# Fitting a minibinder to a GNAT acetyltransferase domain

How does a small helical protein grip a surface where aromatic rings and nonpolar side chains lie among charges? It must cover the greasy parts without crowding them, while leaving polar groups either a partner or access to water. That is the problem at this site on a GNAT acetyltransferase domain-containing protein from Sphingobacterium psychroaquaticum. The structures and binding effects that follow may be plausible, but all are computed and none is measured.

The target: MQRKELQIEQVAAPVTWHLRLEVMYPGGSLRDVQLPDDFEGVHFGAYLENTLVGVISLFPDGKVAQFRKFAVKEYYQGQGIGRALLATVLTFCQTNGIEQLWCHARTTAEGFYEQIGMRRVGDLFYRGTLTYYRMEIDV

The starting 90-residue binder: MAKSAEELFREDYSKLIKAIDEVAGKLDPEFVKDKLRELREYFELVLSKKDEESLKKLVEVVDALHVKSGLSERLIDSLLYNADRVVRGE

Here is the predicted structure of the unmutated complex.
């Protein structure tokens, strides 16, 4: 099997919007995937052979940072891309004096985040019909 | 002397126009005409206003072209990267 080299780069916020739309909000609009703080965030893209296949967005606030809009194209899931993106975010946090990284994780994704070393904090909560946990990791 | 964000943005725009022209025959002529007009308008608006709203308008036009034409993602991402640098005053 020929393995293509994964390249992870910091990217401008608008670069992430198309992939957010495709993966997270099919049938929506580019305005639906934009976050109010996008232009203050730190964004990363994962490329395979010059194709953008995954994204994640980081929003630091002092020594704590939240990541949001973590998406990998369906065809490329299960190939370690998500783990590589999170590893890059963790390295960024360490380099920049961030001490805690957290997210609101779908309850169905808890196992993935636990394998990364994140822990659930508090009780599940709802957004519409979907259930979430706050997940955290000390950097 | 290193090229400025503005110079790189203009270069990416020129490459994008050429890439669209190469695939235009496969697309609806009215779509191409309208999107090229909008692309030029919002490209110039980013250069003049250097604000987030101008960049958002540019992204909408570029995304519409990307979906219909299969343009290079690296070219589009470079354009948007350099447009963002122009907005930031770099």
């Amino acid at each position: 099997m020929q393995r293509k080299e994964l390249q992870i780069e910091q990217v401008a916020a608008p670069v992430t919007w198309h992939l957010r739309l495709e993966v997270m909000y099919p049938g929506g609009s580019l305005r639906d995937v934009q976050l109010p703080d996008d232009f203050e965030g730190v964004h990363f893209g994962a490329y395979l052979e010059n194709t953008l296949v995954g994204v994640i967005s980081l929003f630091p606030d002092g020594k704590v940072a939240q990541f949001r809009k973590f998406a990998v194209k369906e065809y490329y899931q299960g190939q370690g891309i998500g783990r590589a993106l999170l590893a890059t975010v963790l390295t960024f946090c360490q380099t920049n004096g961030i001490e805690q990284l957290w997210c609101h994780a779908r309850t169905t994704a808890e196992g993935f985040y636990e394998q990364i070393g994140m822990r659930r904090v508090g009780d599940l909560f709802y957004r519409g019909t979907l259930t979430y946990y706050r997940m955290e990791i000390d950097v | 002397m290193a090229k400025s964000a503005e110079e790189l943005f203009r270069e990416d725009y020129s490459k994008l126009i050429k890439a669209i022209d190469e695939v235009a025959g496969k697309l609806d002529p009215e779509f191409v005409k309208d999107k090229l007009r909008e692309l030029r308008e919002y490209f110039e608006l980013v250069l003049s206003k250097k604000d987030e709203e101008s960049l958002k308008k540019l992204v909408e036009v570029v995304d519409a072209l990307h979906v219909k034409s299969g343009l290079s993602e690296r070219l589009i991402d470079s354009l948007l990267y350099n447009a963002d640098r122009v907005v930031r005053g770099e």

The binder's third helix lies against the target's P14, W17, H18, L30 and F39, while its fourth reaches the target's E9, A12, V15, Y47 and L52. Each trial mutates the template, meaning the best design so far.

## E52R/L55I

Does E52R/L55I bind more tightly or more loosely than the starting template? More tightly, by prediction. In helix 3, the binder's E52 puts a negative charge beside the target's E40. Arginine forms a salt bridge there and still rests on the target's F39. Meanwhile I55 keeps leucine's contact with the target's P14 but loses F39. Relieving the repulsion is a plausible benefit, though the mutations are not separated. Both enter the template.

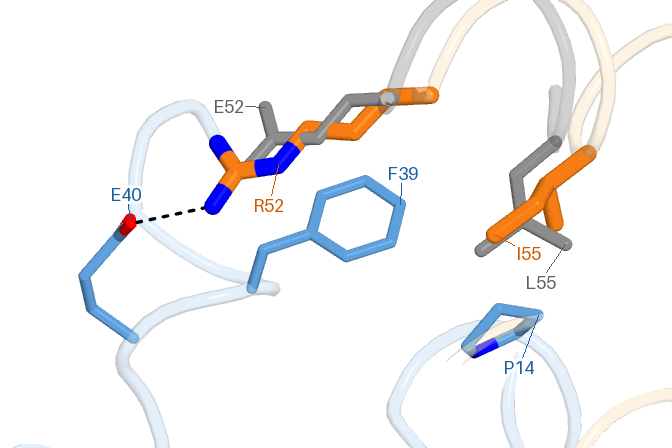
L55I and E52R beside the target's P14, F39 and E40, with old side chains gray, new ones orange and target residues blue. In every panel, a dashed line is a polar contact in that particular model; the text counts only contacts that most of the models share.

## D84V/R88K

Is D84V/R88K likely to make the binder stickier? Yes, it is predicted to be stickier. In helix 4, D84 touches only the target's A12, whereas valine also reaches P14 and F39, a nonpolar patch that should suit it better than a carboxylate. K88 gives up arginine's hydrogen bond to the target's F39 backbone, and the binder's I55 regains that residue. Both mutations are kept.

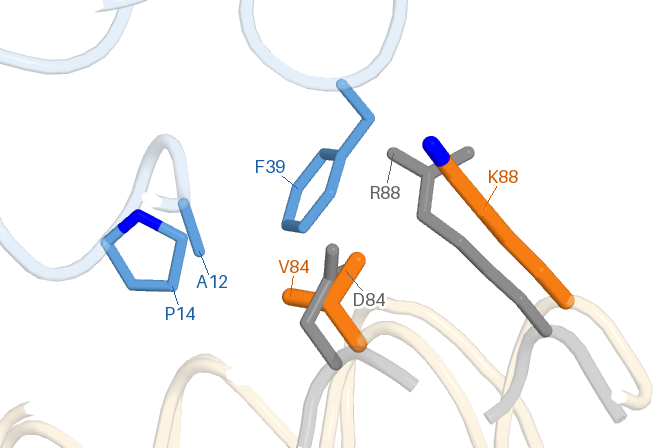
D84V and R88K with the target's A12, P14 and F39.

## V67T/V84L

Would V67T/V84L make the binder better? Probably not; the prediction is far worse. No reliable bound arrangement emerges, so there are no new contacts to inspect. Leucine may overfill valine's place among the target's A12, P14 and F39, or threonine may disturb helix 3, where V67 only grazes the target's H18.

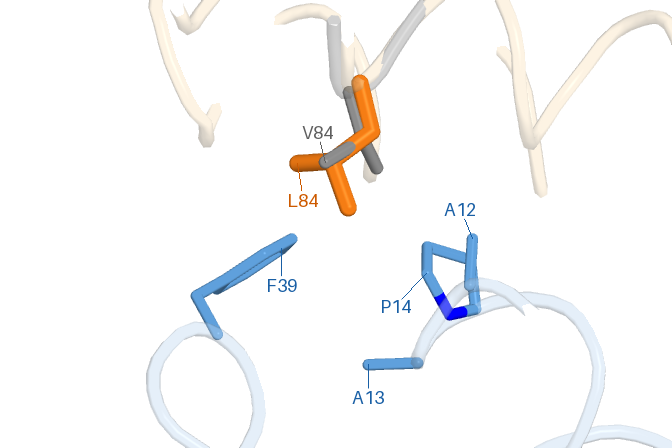
V84L with the target's A12, A13, P14 and F39.

## R10K/V59F

What verdict does R10K/V59F earn? Unfavourable; predicted binding falls sharply. Position 10, in helix 1, has no lasting target contact either way. In helix 3, V59 touches the target's W17, and phenylalanine spreads onto H18, L21 and L30 too, while the binder's D63 loses L30. The ring may be crowding the interface, so touching more need not mean fitting better.

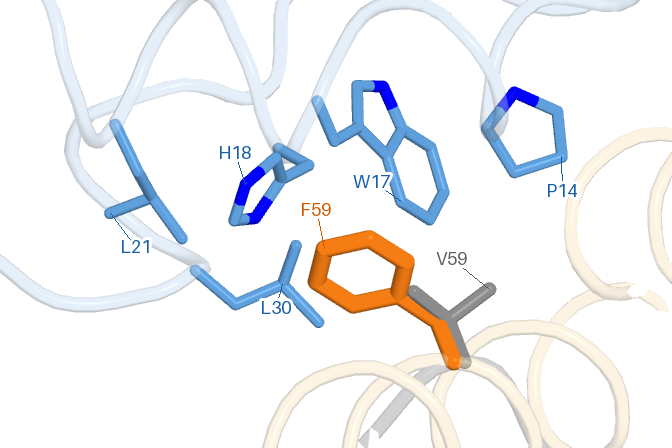
V59F with the target's P14, W17, H18, L21 and L30.

## E73Y/V84G

Does E73Y/V84G tighten or loosen the hold? It loosens it greatly in the model, which finds no dependable placement. The template's E73 hydrogen-bonds to the target's L52 backbone, and a bulky tyrosine may not fit there. Glycine removes the side chain covering the target's A12, P14 and F39, and tends to destabilize helices. Either could be responsible.

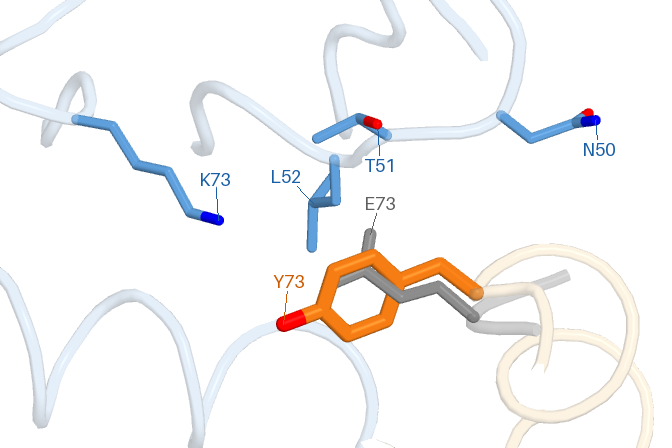
E73Y with the target's N50, T51, L52 and K73.

## R52T/R74H

Should we expect R52T/R74H to be stickier? No, it is predicted to be much less sticky. T52 still touches the target's F39, and H74, in helix 4, keeps arginine's contacts with the target's Y47 and N50. But the salt bridges to the target's E40 and E9, respectively, vanish. Neither replacement has arginine's reach or dependable charge, though we cannot apportion the loss.

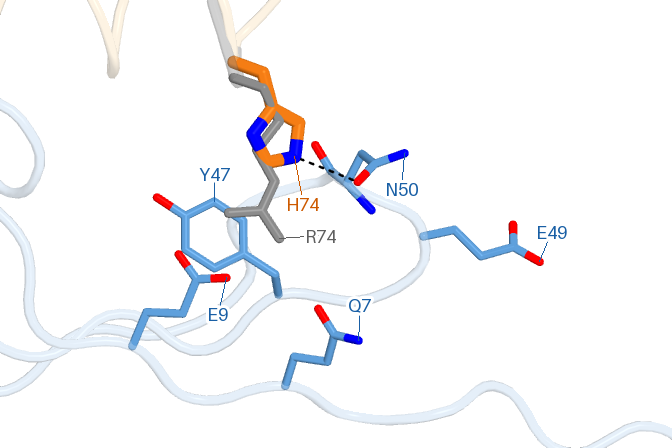
R74H with the target's Q7, E9, Y47, E49 and N50.

## V59F/L80F

Would V59F/L80F be an improvement? Probably not; it looks far worse, with no trustworthy modelled complex. Large rings replace the valine against the target's W17 and the helix 4 leucine against its P14. V59F has now appeared in two large setbacks, which casts suspicion on it and leaves L80F unjudged.

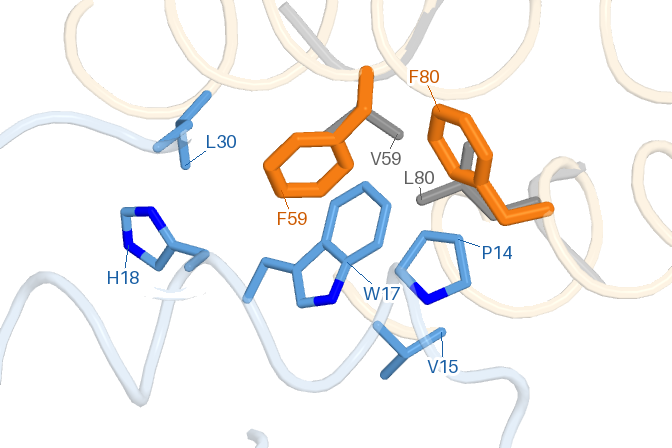
V59F and L80F with the target's P14, V15, W17, H18 and L30.

## D77F/K88F

How should we judge D77F/K88F? Unfavourably; computed binding drops steeply. The binder's D77, in helix 4, touches the target's V15 and hydrogen-bonds to Y47. Phenylalanine contacts both, plus the target's L52, but cannot make that bond. F88 settles on the target's F39, while the binder's Y81 loses A12. The added nonpolar contact may be poor compensation for a well-placed hydrogen bond.

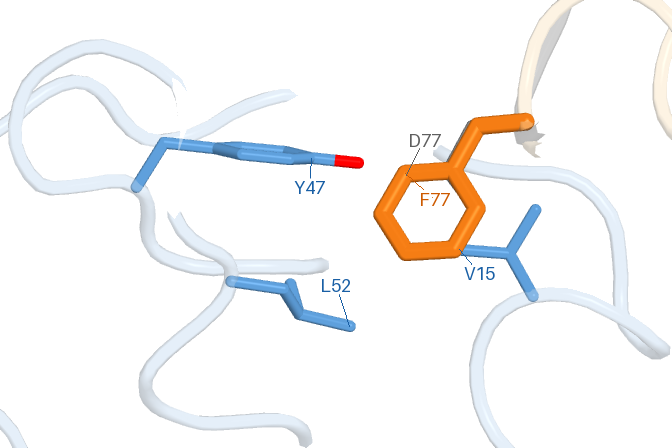
D77F with the target's V15, Y47 and L52.

## R52K/K56D

Is R52K/K56D tighter or looser than the template? Much looser, the prediction says. K52 stays on the target's F39 but, despite its charge, misses the bridge to E40. A turn along helix 3, K56 lies against the target's W17 and Q34; the short aspartate hydrogen-bonds to Q34 and abandons W17. Losing lysine's long hydrocarbon stem against that ring may contribute.

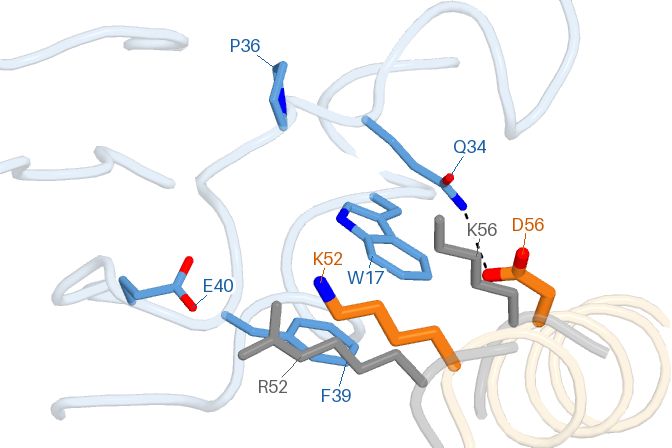
R52K and K56D with the target's W17, Q34, P36, F39 and E40.

## V59A/E73Q

Is V59A/E73Q likely to stick better? Yes, predicted binding improves. Alanine still touches the target's W17, while Q73 rests against the target's L52 without glutamate's backbone hydrogen bond. The binder's E53 gains a salt bridge to the target's R31, although the binder's K56 also approaches that like charge. Perhaps the smaller residue lets helix 3 settle more comfortably. Both mutations join the template.

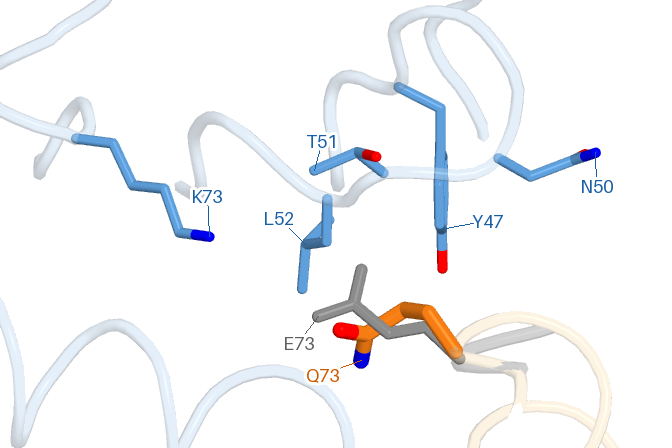
E73Q with the target's Y47, N50, T51, L52 and K73.

## Q73E/R74K

Would Q73E/R74K improve matters? Probably not; it is predicted to be far worse. E73 recovers the hydrogen bond to the target's L52 backbone. K74 keeps the salt bridge to the target's E9 and the contacts with Y47 and N50, but loses the hydrogen bond to N50. Arginine's broad guanidinium group may serve this cluster better, though so modest a contact change hardly explains the size of the drop.

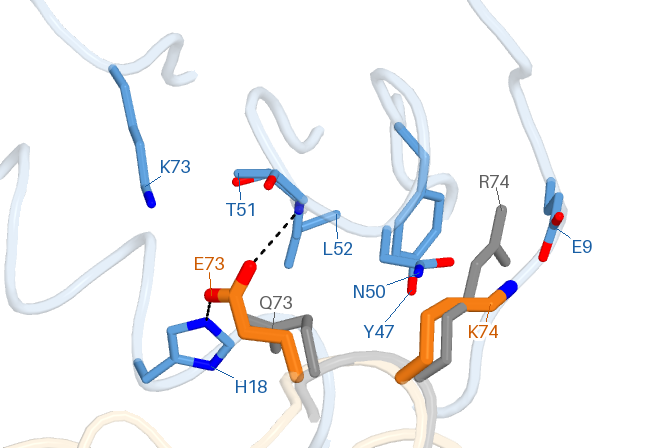
R74K and Q73E with the target's E9, H18, Y47, N50, T51, L52 and K73.

## A59I/D77E

What is the verdict on A59I/D77E? Unfavourable; predicted binding falls a long way, and no convincing complex forms. Isoleucine puts bulk back against the target's W17, while glutamate lengthens the side chain that hydrogen-bonds to the target's Y47. Both places may be sensitive to size, but this trial cannot tell them apart.

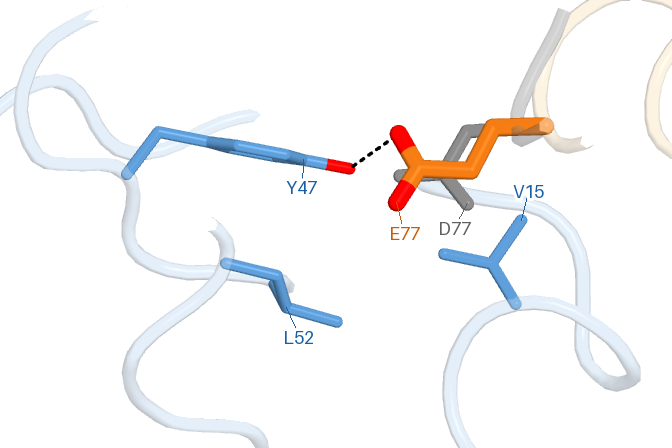
D77E with the target's V15, Y47 and L52.

## A59V/Y81F

Does A59V/Y81F bind more tightly or more loosely? More loosely, as modelled. V59 still meets the target's W17, and F81, in helix 4, touches the target's A12 as tyrosine does. However, the binder's E53 and K56 lose the target's R31, reversing the shift that accompanies V59A/E73Q. That fits a preference for alanine, although the missing tyrosine hydroxyl could also matter.

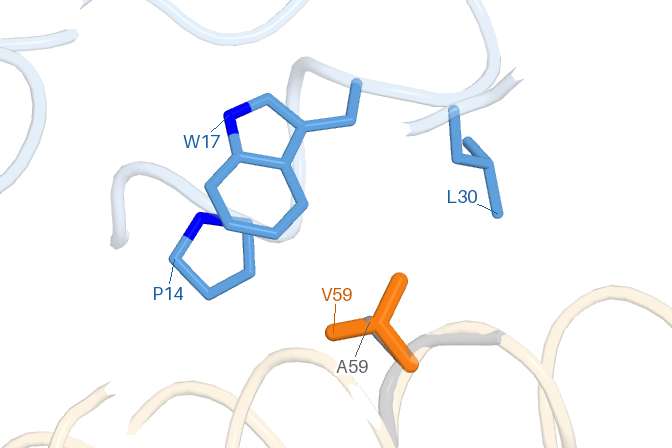
A59V with the target's P14, W17 and L30.

## R52E/Q73E

Will R52E/Q73E be any stickier? No, predicted binding is about unchanged. E52 trades the salt bridge with the target's E40 for a like-charge encounter, and the binder's D63 loses the target's H18. In return, E73 touches the target's T51 and bonds to its L52 backbone, while K88 bonds to its F39 backbone. These changes may cancel. The result suggests that the E40 bridge is dispensable, and that R74K is the likelier cause of the Q73E/R74K decline. The template stays.

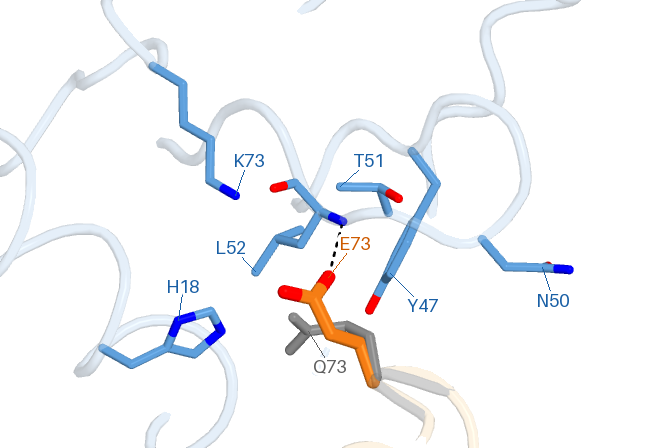
Q73E with the target's H18, Y47, N50, T51, L52 and K73.

## H66F/S72N

Would H66F/S72N make a better binder? Probably, yes, on the prediction. In helix 3, phenylalanine replaces histidine against the target's H18, offering a less polar ring that should shed water more easily. In the loop, N72 brushes the target's N50, where serine has no stable contact. Next door, Q73 gains a hydrogen bond to the target's L52 backbone, and R74 shifts its bond from the target's N50 to the E49 backbone. Either mutation could drive the gain, and both are carried forward.

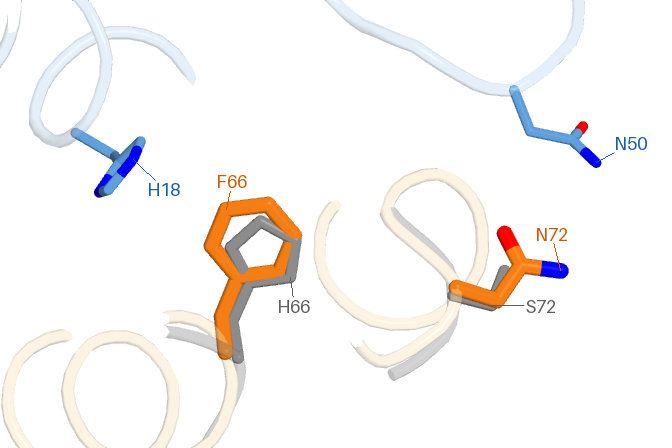
H66F and S72N with the target's H18 and N50.

## K57E/L79F

How does K57E/L79F rate? Neutral; computed binding is essentially flat. In helix 3, K57 has no persistent target contact, whereas glutamate makes a salt bridge with the target's R31. Position 79, in helix 4, stays out of the interface either way. The new ion pair may barely repay the water it displaces, and neither mutation is kept.

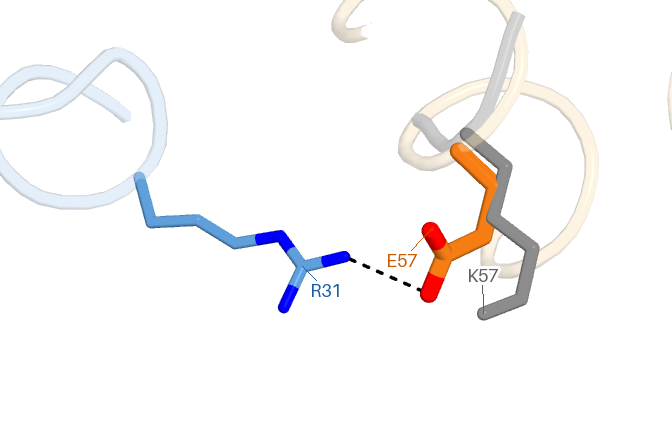
K57E with the target's R31.

## R52I/L80F

Does R52I/L80F bind more tightly or more loosely than the template? Neither; it is predicted to bind about as well. I52 keeps the target's F39 without the E40 bridge. F80 keeps the target's P14 but loses leucine's contact with V15, and the binder's Y81 and V84 lose A12. Both replacements seem tolerable here, which points further toward V59F as the trouble in V59F/L80F. The template is unchanged.

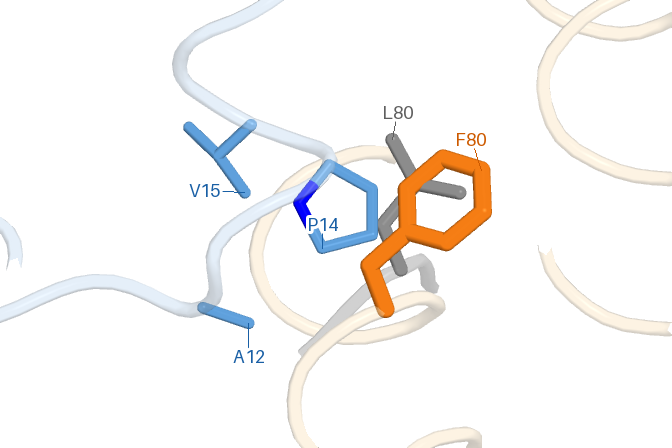
L80F with the target's A12, P14 and V15.

## What this target wants

The best design carries E52R/L55I/V59A/H66F/S72N/E73Q/D84V/R88K. It is predicted to bind far better than the start, with a confidently modelled interface.

Its sequence: MAKSAEELFREDYSKLIKAIDEVAGKLDPEFVKDKLRELREYFELVLSKKDRESIKKLAEVVDALFVKSGLNQRLIDSLLYNAVRVVKGE

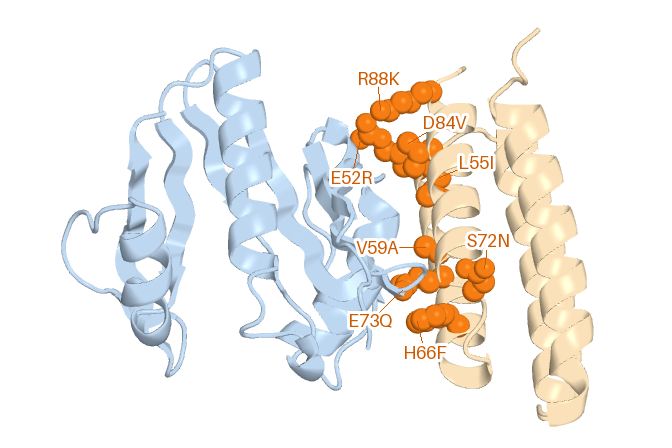
The final complex, with the target pale blue, the binder pale orange and side chains that differ from the start as orange spheres.

Because the mutations come in pairs, preferences at single positions remain inferences. Along the binder's helix 3, the predictions favor a small residue at 59 against the target's W17, with the long K56 beside it, and a nonpolar ring at 66 against the target's H18. The binder's D63 also bonds to that histidine, though it is never varied. Medium nonpolar side chains, I55, L80 and V84, cover the target's P14 and the surrounding A12, V15 and F39.

Along helix 4, the predictions favor arginine at 74 for the target's E9, Y47 and E49 backbone, and aspartate at 77 for its Y47. Glutamine or glutamate at 73 can engage the target's L52 backbone. Arginine at 52 complements the target's E40, but that position appears more forgiving.

They argue against bulk at binder position 59, leucine or glycine at 84, tyrosine at 73, aspartate at 56, and replacing R74 or D77, even with close relatives. At this site, the computed results favor side chains of the right size and reach over simply adding contacts.